The target is a tetratricopeptide repeat protein from an unclassified Mesorhizobium: MTIGDYDGAIADYDKAIGLSPGVAKMRVDRGIVWMAKGDAKRAPADFDMAIQIDRNSPGGYFGRGLVQARAGDHDGAIANFNHAIKLYPNYADAYTFRGRSWEAKGNHKRAEADRKRALSLGAN

The starting binder is a nanobody: QVQLVESGGGLVRTGGSLRLSCAASGSSLILYTVKWYRQAPGLQREWIATIGLSGSTRYASSVEGRFTGSRENEETVYLYLNNLEPEDTAVYYCEVTLYRLGRSYWGQGTQVTVSS

Predicted starting complex, target first:
């Protein structure tokens, strides 16, 4: 099976967004597909729009953090993961990826603390 | 577009070791949970390992202690097969699941053959 039928997924999200443009979750989900496809412009645009639609949705901040981490901006990524965690303190995936950014910065103690917290919250 | 490829299979004697790879050409697996399965001739596909987004691992009892999964970089997930026995002969597959979205993809498989 071929990984990455991203164009089909994008088309499905484009249709869903057209039908319900005020749903922040759909922007977050499309942004994740753009991330998987490696599109450095469209992924952050979708995450920014999700935050504009719902400023209390942790998914948009988490997505921004992912974009920044992939670009090597681990300080910016950690700030956005912090914001996602503030909005949803049990956000296991935000701890997972914040830990990976701490690891990238060489802060192994904070990386391990985040990994442990994510596992305690049910992260795989 | 992007293809998921297992590799590293081959013929090995009882007691031998292999390293299997699960990789997406030109793409990162950082956003994917990775599961390993195997299918021996005439049998149903069997789950054997999960490597989560954090790098955490879980194993089927049949392989625990002998097989180790790891994320060593962003593009490839490995499964180290140690102390292989003829019963481990199978086609080995990786399944990757994109974070949050639940979409799963499978590779074509890699053959592992363990001779007595």
């Amino acid at each position: 099976m071929t990984i990455g039928d991203y164009d089909g997924a994008i088309a499905d999200y484009d249709k869903a967004i057209g039908l319900s443009p005020g749903v922040a979750k759909m922007r977050v989900d499309r942004g994740i597909v753009w991330m998987a496809k490696g599109d450095a412009k469209r992924a952050p645009a979708d995450f920014d729009m999700a935050i504009q639609i719902d400023r209390n949705s942790p998914g948009g901040y988490f997505g921004r953090g992912l974009v920044q981490a992939r670009a090597g901006d681990h300080d910016g990524a950690i700030a956005n993961f912090n914001h996602a965690i503030k909005l949803y303190p049990n956000y296991a995936d935000a701890y997972t990826f914040r830990g990976r950014s701490w690891e990238a910065k060489g802060n192994h103690k904070r990386a391990e603390a985040d990994r442990k917290r994510a596992l305690s919250l049910g992260a795989n | 577009q992007v293809q998921l490829v297992e590799s590293g299979g081959g013929l090995v004697r009882t007691g031998g070791s292999l390293r299997l790879s699960c990789a997406a050409s030109g793409s990162s697996l950082i956003l994917y949970t990775v599961k390993w399965y195997r299918q021996a001739p005439g049998l149903q596909r069997e789950w054997i390992a999960t490597i989560g987004l954090s790098g955490s691992t879980r194993y089927a009892s049949s392989v625990e202690g002998r097989f180790t999964g790891s994320r060593e970089n962003e593009e490839t997930v490995y499964l180290y097969l140690n102390n292989l026995e003829p019963e481990d002969t199978a086609v080995y597959y990786c399944e990757v699941t994109l974070y949050r979205l639940g979409r799963s993809y499978w590779g074509q498989g890699t053959q592992v053959t363990v001779s007595s």

The site is largely helical. The binder's CDR3 lies against target V28, D29, I32, F62 and D93, and its CDR1 against target L66, F97 and R100. CDR2 reaches the target's last residue, N124, while several binder residues gather around target I3 at the other end of the chain.

All structures and changes in binding here come from computation, not measurement. Residues are numbered sequentially along each chain, not by an antibody scheme. Each mutant is made from, and compared with, the best design so far, called the parent.

## Mutant 1: V96Y and R100F

In CDR3, binder V96 rests on target I3. Binder R100 lies against target V28 and forms a salt bridge with D29, close to the like charge of K25. Consider V96Y with R100F, which is predicted to worsen binding. The mutant has no reliable pose. Crowding at 96 or the loss of a polar partner for target D29 could be responsible, but the mutations are not separated.

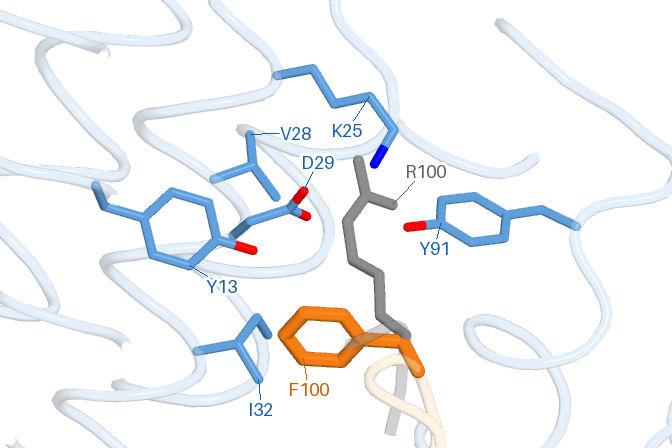
R100F, with the old side chain gray, the new one orange and target residues, including K25, V28 and D29, blue. In every panel, a dashed line is a polar contact in that particular model; some don't hold up in repeat predictions, and the text doesn't count them.

## Mutant 2: G52N and S54N

In CDR2, binder G52 grazes target N124, and binder S54 makes a backbone hydrogen bond with it. It would seem that the pair leaves predicted affinity about where it was. Binder N52 lies against target N124 and bonds to its backbone, while N54 rests on target T96 and R115. These contacts may simply replace the old one.

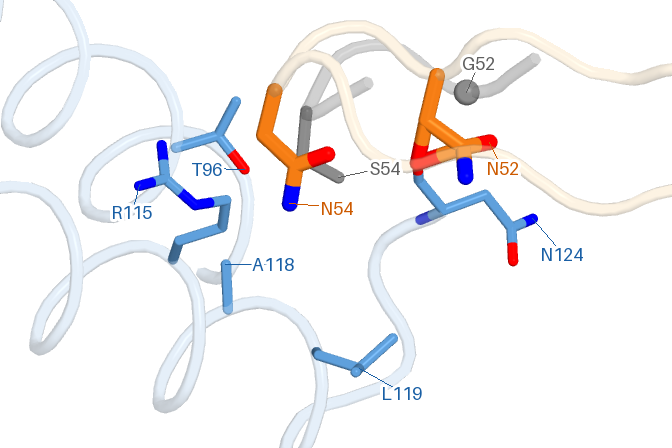
G52N and S54N beside target T96, R115 and N124.

## Mutant 3: V96I

V96I enlarges the binder valine that touches target I3. The predicted effect on binding is neutral. The isoleucine holds no steady target contact, and binder I30 loses touch with target R100. Neither contact appears essential.

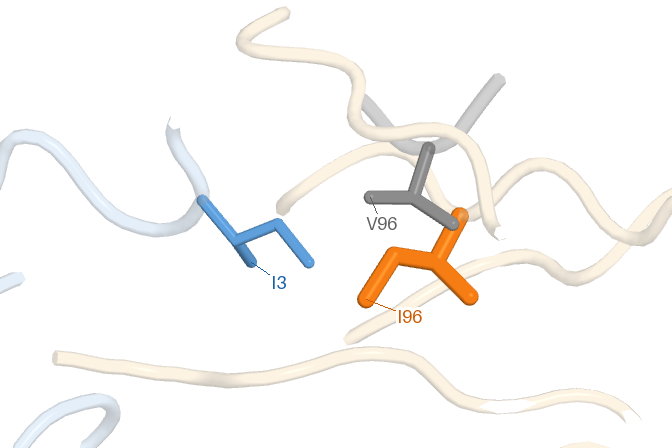
V96I near target I3.

## Mutant 4: Y32I

Binder Y32, in CDR1, leans on target I3 and hydrogen-bonds to Y6. The Y32I mutant is predicted to bind more weakly than the parent. No dependable pose emerges, which suggests that a shorter, branched side chain cannot stand in for the flat ring.

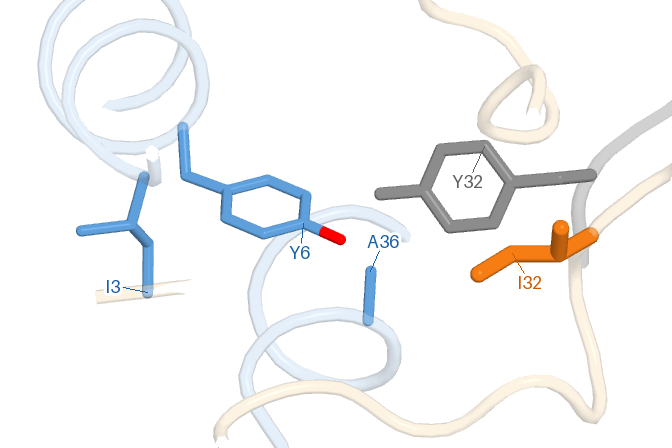
Y32I with target I3, Y6 and A36.

## Mutant 5: I30L and Y105T

Binder I30 sits against target F97 and R100, and binder Y105 against target I3. Consider I30L with Y105T, which tends to leave modelled binding alone. The leucine keeps target F97 and bonds through its backbone to target R100. The threonine keeps target I3 and bonds to the backbone of T2. Binder L101 loses target D29 and I32, so gains and losses may cancel.

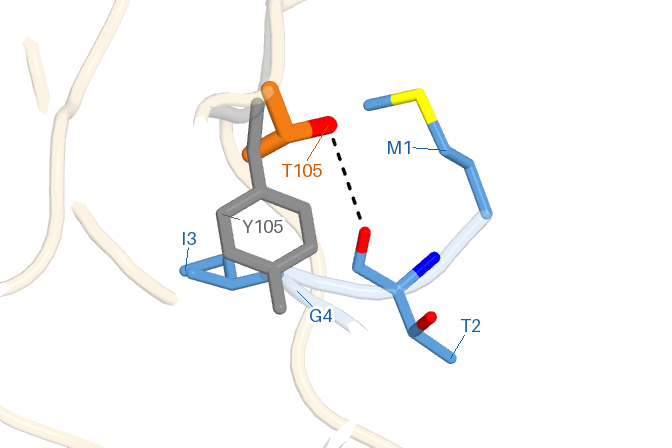
Y105T near target T2 and I3, with the old binder laid onto the new pose.

## Mutant 6: R100Y

Binder R100, which pairs with target D29 beside K25 and V28, now changes alone. It would seem that R100Y leaves computed affinity much the same. The tyrosine hydrogen-bonds to target K25 and D29 and rests on the latter, while binder Y99 loses target I32. Neutral hydrogen bonds and relief from charge repulsion may offset the lost salt bridge.

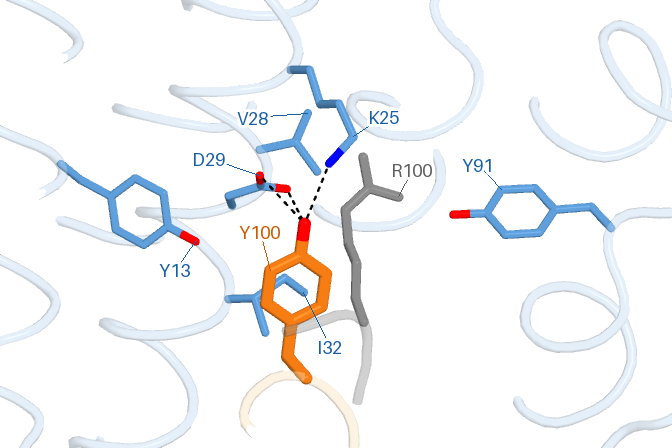
R100Y among target K25, V28 and D29.

## Mutant 7: S56T

Binder S56, in CDR2, only brushes target L119 and N124. The effect of S56T on predicted binding is negligible. The threonine settles against target L119, and both it and binder S54 hydrogen-bond to the backbone of target N124. Bonds to a chain end may be worth little because water competes for them.

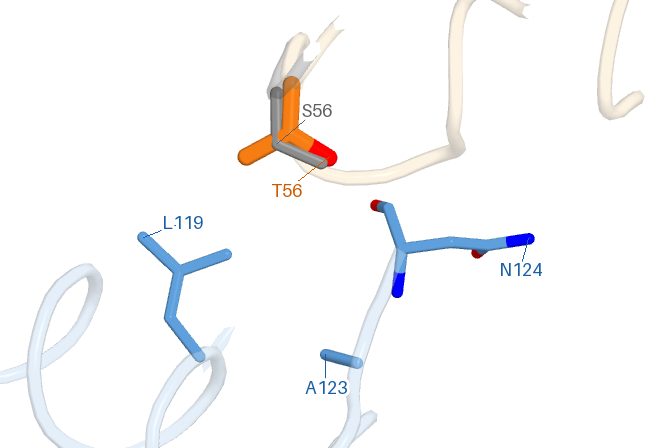
S56T beside target L119, A123 and N124.

## Mutant 8: Y99L

Binder Y99, in CDR3, lies against target I32, F62 and D93, with hydrogen bonds to Y91 and D93. The Y99L mutant is expected to bind more strongly than the parent. Leucine gives up those bonds, keeps target I32 and F62, and adds F97. This nonpolar patch probably suits a compact hydrocarbon better than a ring with a hydroxyl to satisfy. Y99L is carried forward.

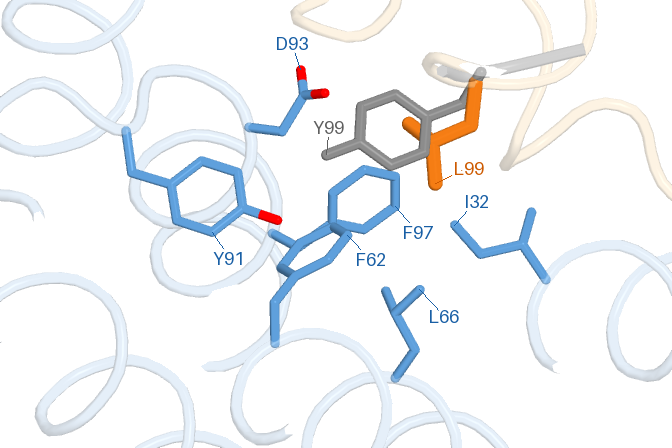
Y99L among target I32, F62, Y91, D93 and F97.

## Mutant 9: R58S

In the current parent, binder R58 of CDR2 hydrogen-bonds to target N124. Consider R58S, which is predicted to leave binding about the same. Serine makes no lasting contact. Binder R100 gains a salt bridge with target D93, while binder L99 loses target F62. The arginine at 58 appears dispensable.

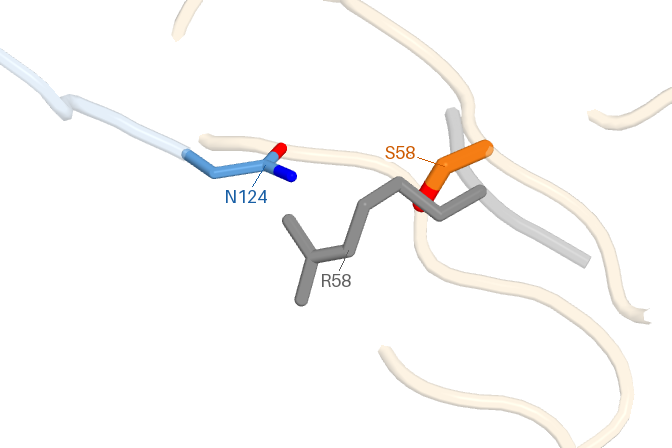
R58S near target N124.

## Mutant 10: Y32G and S54P

Binder Y32 hydrogen-bonds to target Y6, and the backbone of binder S54 bonds to that of target N124. It would seem that these mutations leave predicted affinity far lower. The complex cannot be placed with confidence. Losing the ring at 32 fits the Y32I result, but proline also removes a backbone hydrogen-bond donor, so either may contribute.

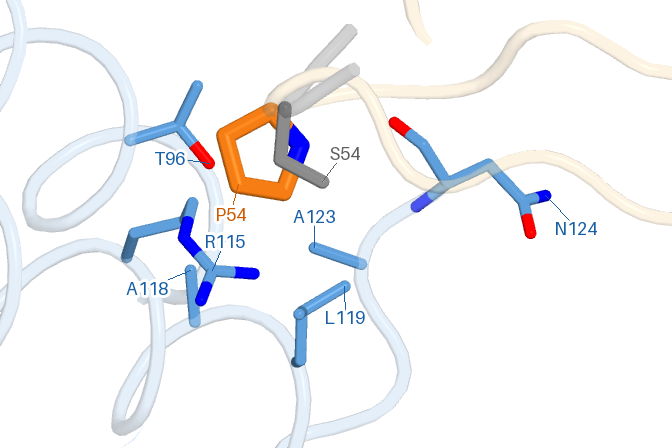
S54P near target L119, A123 and N124, with the mutant laid onto the parent's pose.

## Mutant 11: Y105R

In this parent, binder Y105 of CDR3 rests on target G4. The modelled effect of Y105R on binding is neutral. Arginine lies along target T2 and I3 and bonds to the T2 backbone, while binder Y32 and V96 regain target I3. As with threonine here, the target's N-terminal loop seems to accommodate quite different side chains.

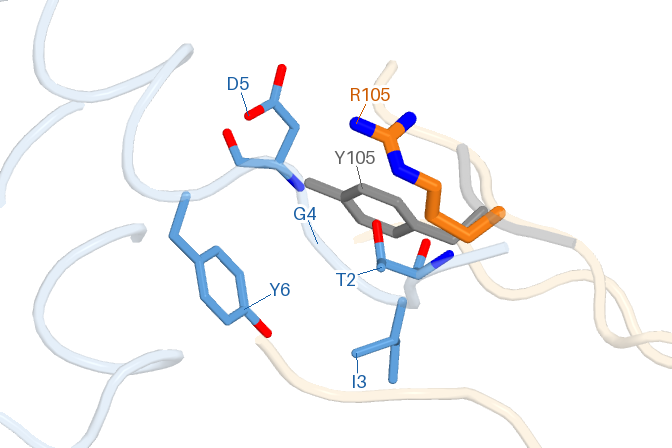
Y105R beside target T2, I3 and G4.

## Mutant 12: Y32D

Y32D replaces the binder tyrosine that hydrogen-bonds to target Y6. The mutant is expected to bind far more weakly than the parent. It yields no trustworthy pose. Aspartate can accept hydrogen bonds, but it probably leaves the ring's space unfilled and puts a charge in a partly nonpolar setting.

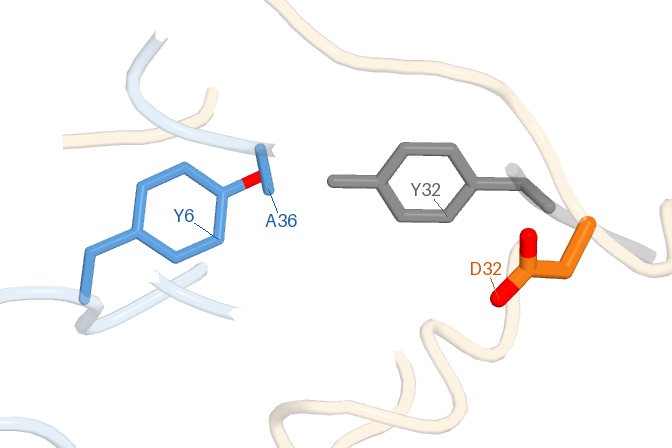
Y32D near target Y6 and A36, with the mutant laid onto the parent's pose.

## Mutant 13: L31Y and L101V

Binder L31 touches target L66 and F97, and binder L101 touches target D29 and I32. Consider L31Y with L101V, which is predicted to improve binding. The tyrosine spans target M35 and F97 and hydrogen-bonds to R70. The valine keeps the leucine's partners and adds target V33, while binder R100 settles on target V28. A closer nonpolar fit is plausible at either position, though neither mutation is tested alone. Both join the parent.

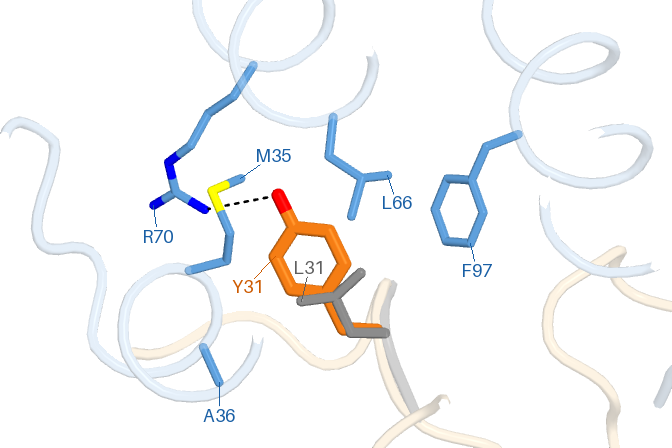
L31Y among target M35, L66, R70 and F97.

## Mutant 14: Y32F

Binder Y32 now touches target I3 and A36 and bonds to Y6. It would seem that Y32F, which removes only the hydroxyl, leaves predicted affinity about where it was. Phenylalanine stays on target A36, and binder R100 picks up target I32 and a hydrogen bond to Y91. Set beside isoleucine and aspartate, this suggests that the ring matters more than the bond to target Y6.

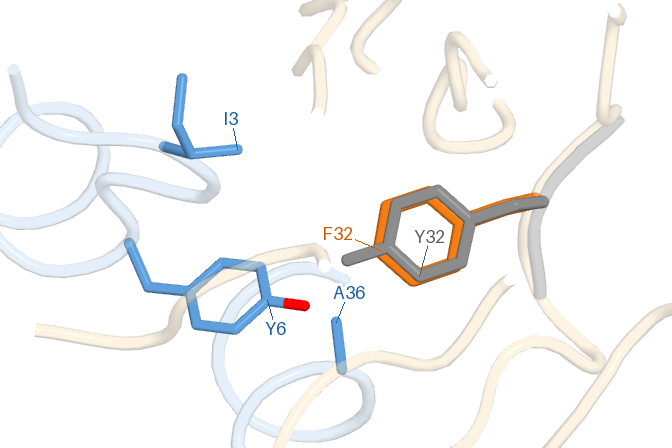
Y32F with target I3, Y6 and A36.

## Mutant 15: L53R

Binder L53, in CDR2, uses its backbone to hydrogen-bond to target R100 and N124. The predicted effect of L53R on binding is favorable. Arginine forms a salt bridge with target D93 and lies against N124, keeping that backbone bond. Elsewhere, binder I30 gains target F97, binder S56 bonds to the backbone of target A123, and binder E74 pairs with target R100. The likely benefit is a long, positive side chain reaching an acid that leucine cannot pair with. L53R is kept.

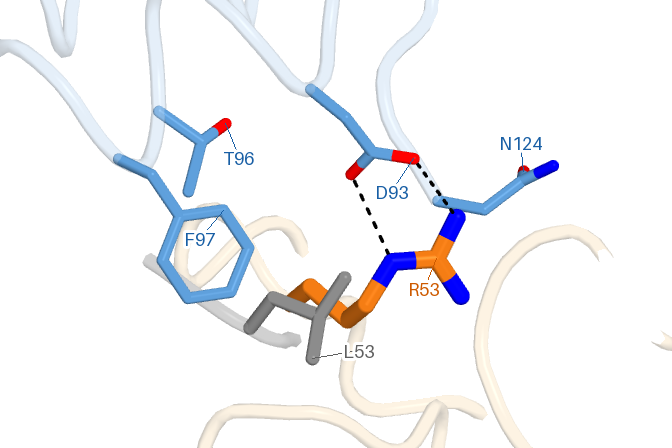
L53R among target D93, T96, F97 and N124.

## Mutant 16: S54D

Binder S54 now skims target T96, R115, A118, L119, A123 and N124. The S54D mutant is expected to bind on par with the parent. Aspartate rests on target L119 without pairing with R115. Binder R53 and S56 lose their bonds to the backbone of target N124 and A123, again suggesting that these bonds contribute little.

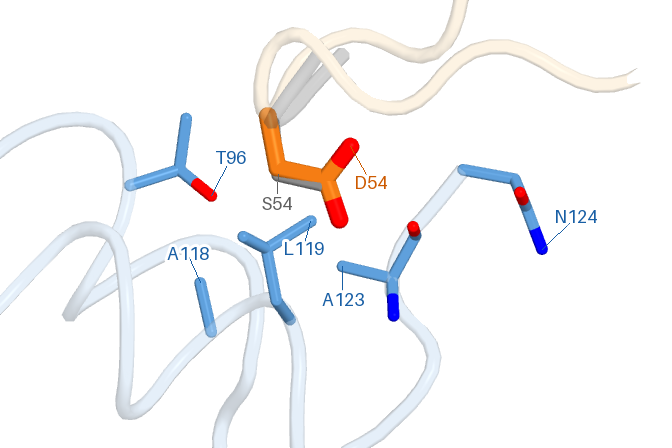
S54D near target L119, A123 and N124.

## Mutant 17: I30Q and L98F

Binder I30 lies against target F97 and R100, while binder L98, in CDR3, covers target I32, V33 and A36. Consider I30Q with L98F, which is predicted to weaken binding. Glutamine makes only a backbone bond to target R100, and phenylalanine trades target V33 for M35. Binder R53 and S54 gain contacts, but the binder E74 salt bridge goes, binder L99 leaves target F62, and binder V2 leaves target Y6. Polarity at 30 or bulk at 98 may be unsettling the interface.

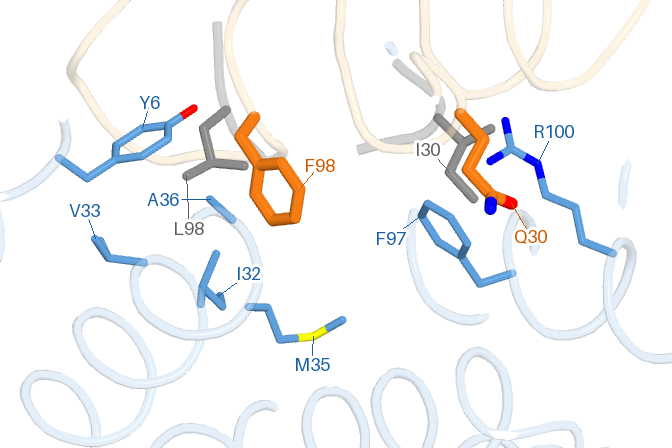
I30Q and L98F with target I32, V33, M35, A36, F97 and R100.

## Mutant 18: I30K and Y31N

Binder I30 and Y31 both rest on target F97, with I30 also touching target R100 and Y31 touching target M35. It would seem that I30K with Y31N leaves computed affinity far lower. No credible pose is found. Together the mutations probably strip the nonpolar cover from target F97, and lysine may repel target R100, but their separate costs are unknown.

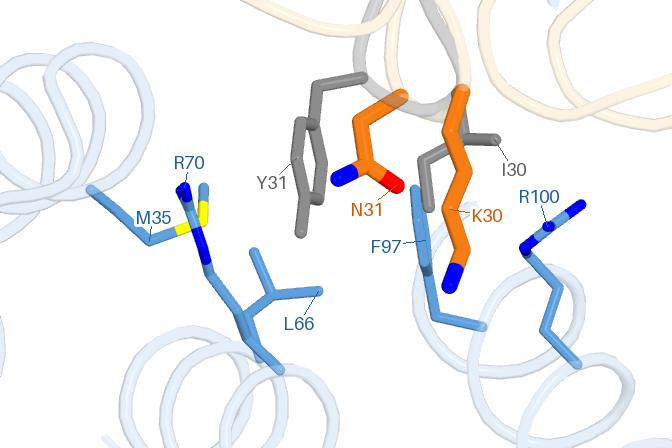
I30K and Y31N near target M35, F97 and R100, with the mutant laid onto the parent's pose.

## What the target wants

The best design is mutant 15, carrying L31Y, L53R, Y99L and L101V: QVQLVESGGGLVRTGGSLRLSCAASGSSLIYYTVKWYRQAPGLQREWIATIGRSGSTRYASSVEGRFTGSRENEETVYLYLNNLEPEDTAVYYCEVTLLRVGRSYWGQGTQVTVSS

It is predicted to bind far better than the starting nanobody, and its interface is modelled with confidence.

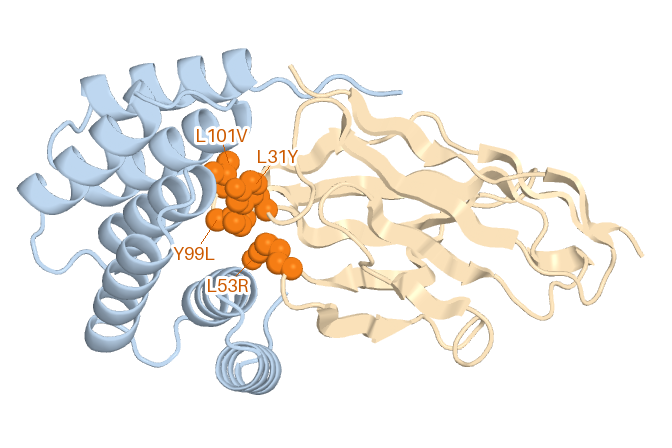
The final complex, with the target pale blue, the binder pale orange and side chains that differ from the start as orange spheres.

The predictions favor nonpolar cover over target I32, V33, M35, F62 and F97. Leucine at binder 99 has direct support. Tyrosine at 31 and valine at 101 are supported as a pair, with isoleucine or leucine at 30 and leucine at 98 completing the surface. Binder 32 appears to need an aromatic ring, either tyrosine or phenylalanine.

Around that core, the models favor arginine at binder 53 to meet target D93, accompanied by binder E74 pairing with target R100. At binder 100, arginine and tyrosine both supply a polar partner for target D29. Binder 52, 54, 56, 58 and 105 each tolerate substitution, but extra contacts with the target's chain ends bring no clear predicted gain.

The predictions argue most directly against replacing the ring at binder 32 with a small, branched or acidic side chain. Polar residues at 30 and 31, proline at 54, tyrosine at 96 and phenylalanine at 98 or 100 also warrant caution, though each appears only in a double mutant.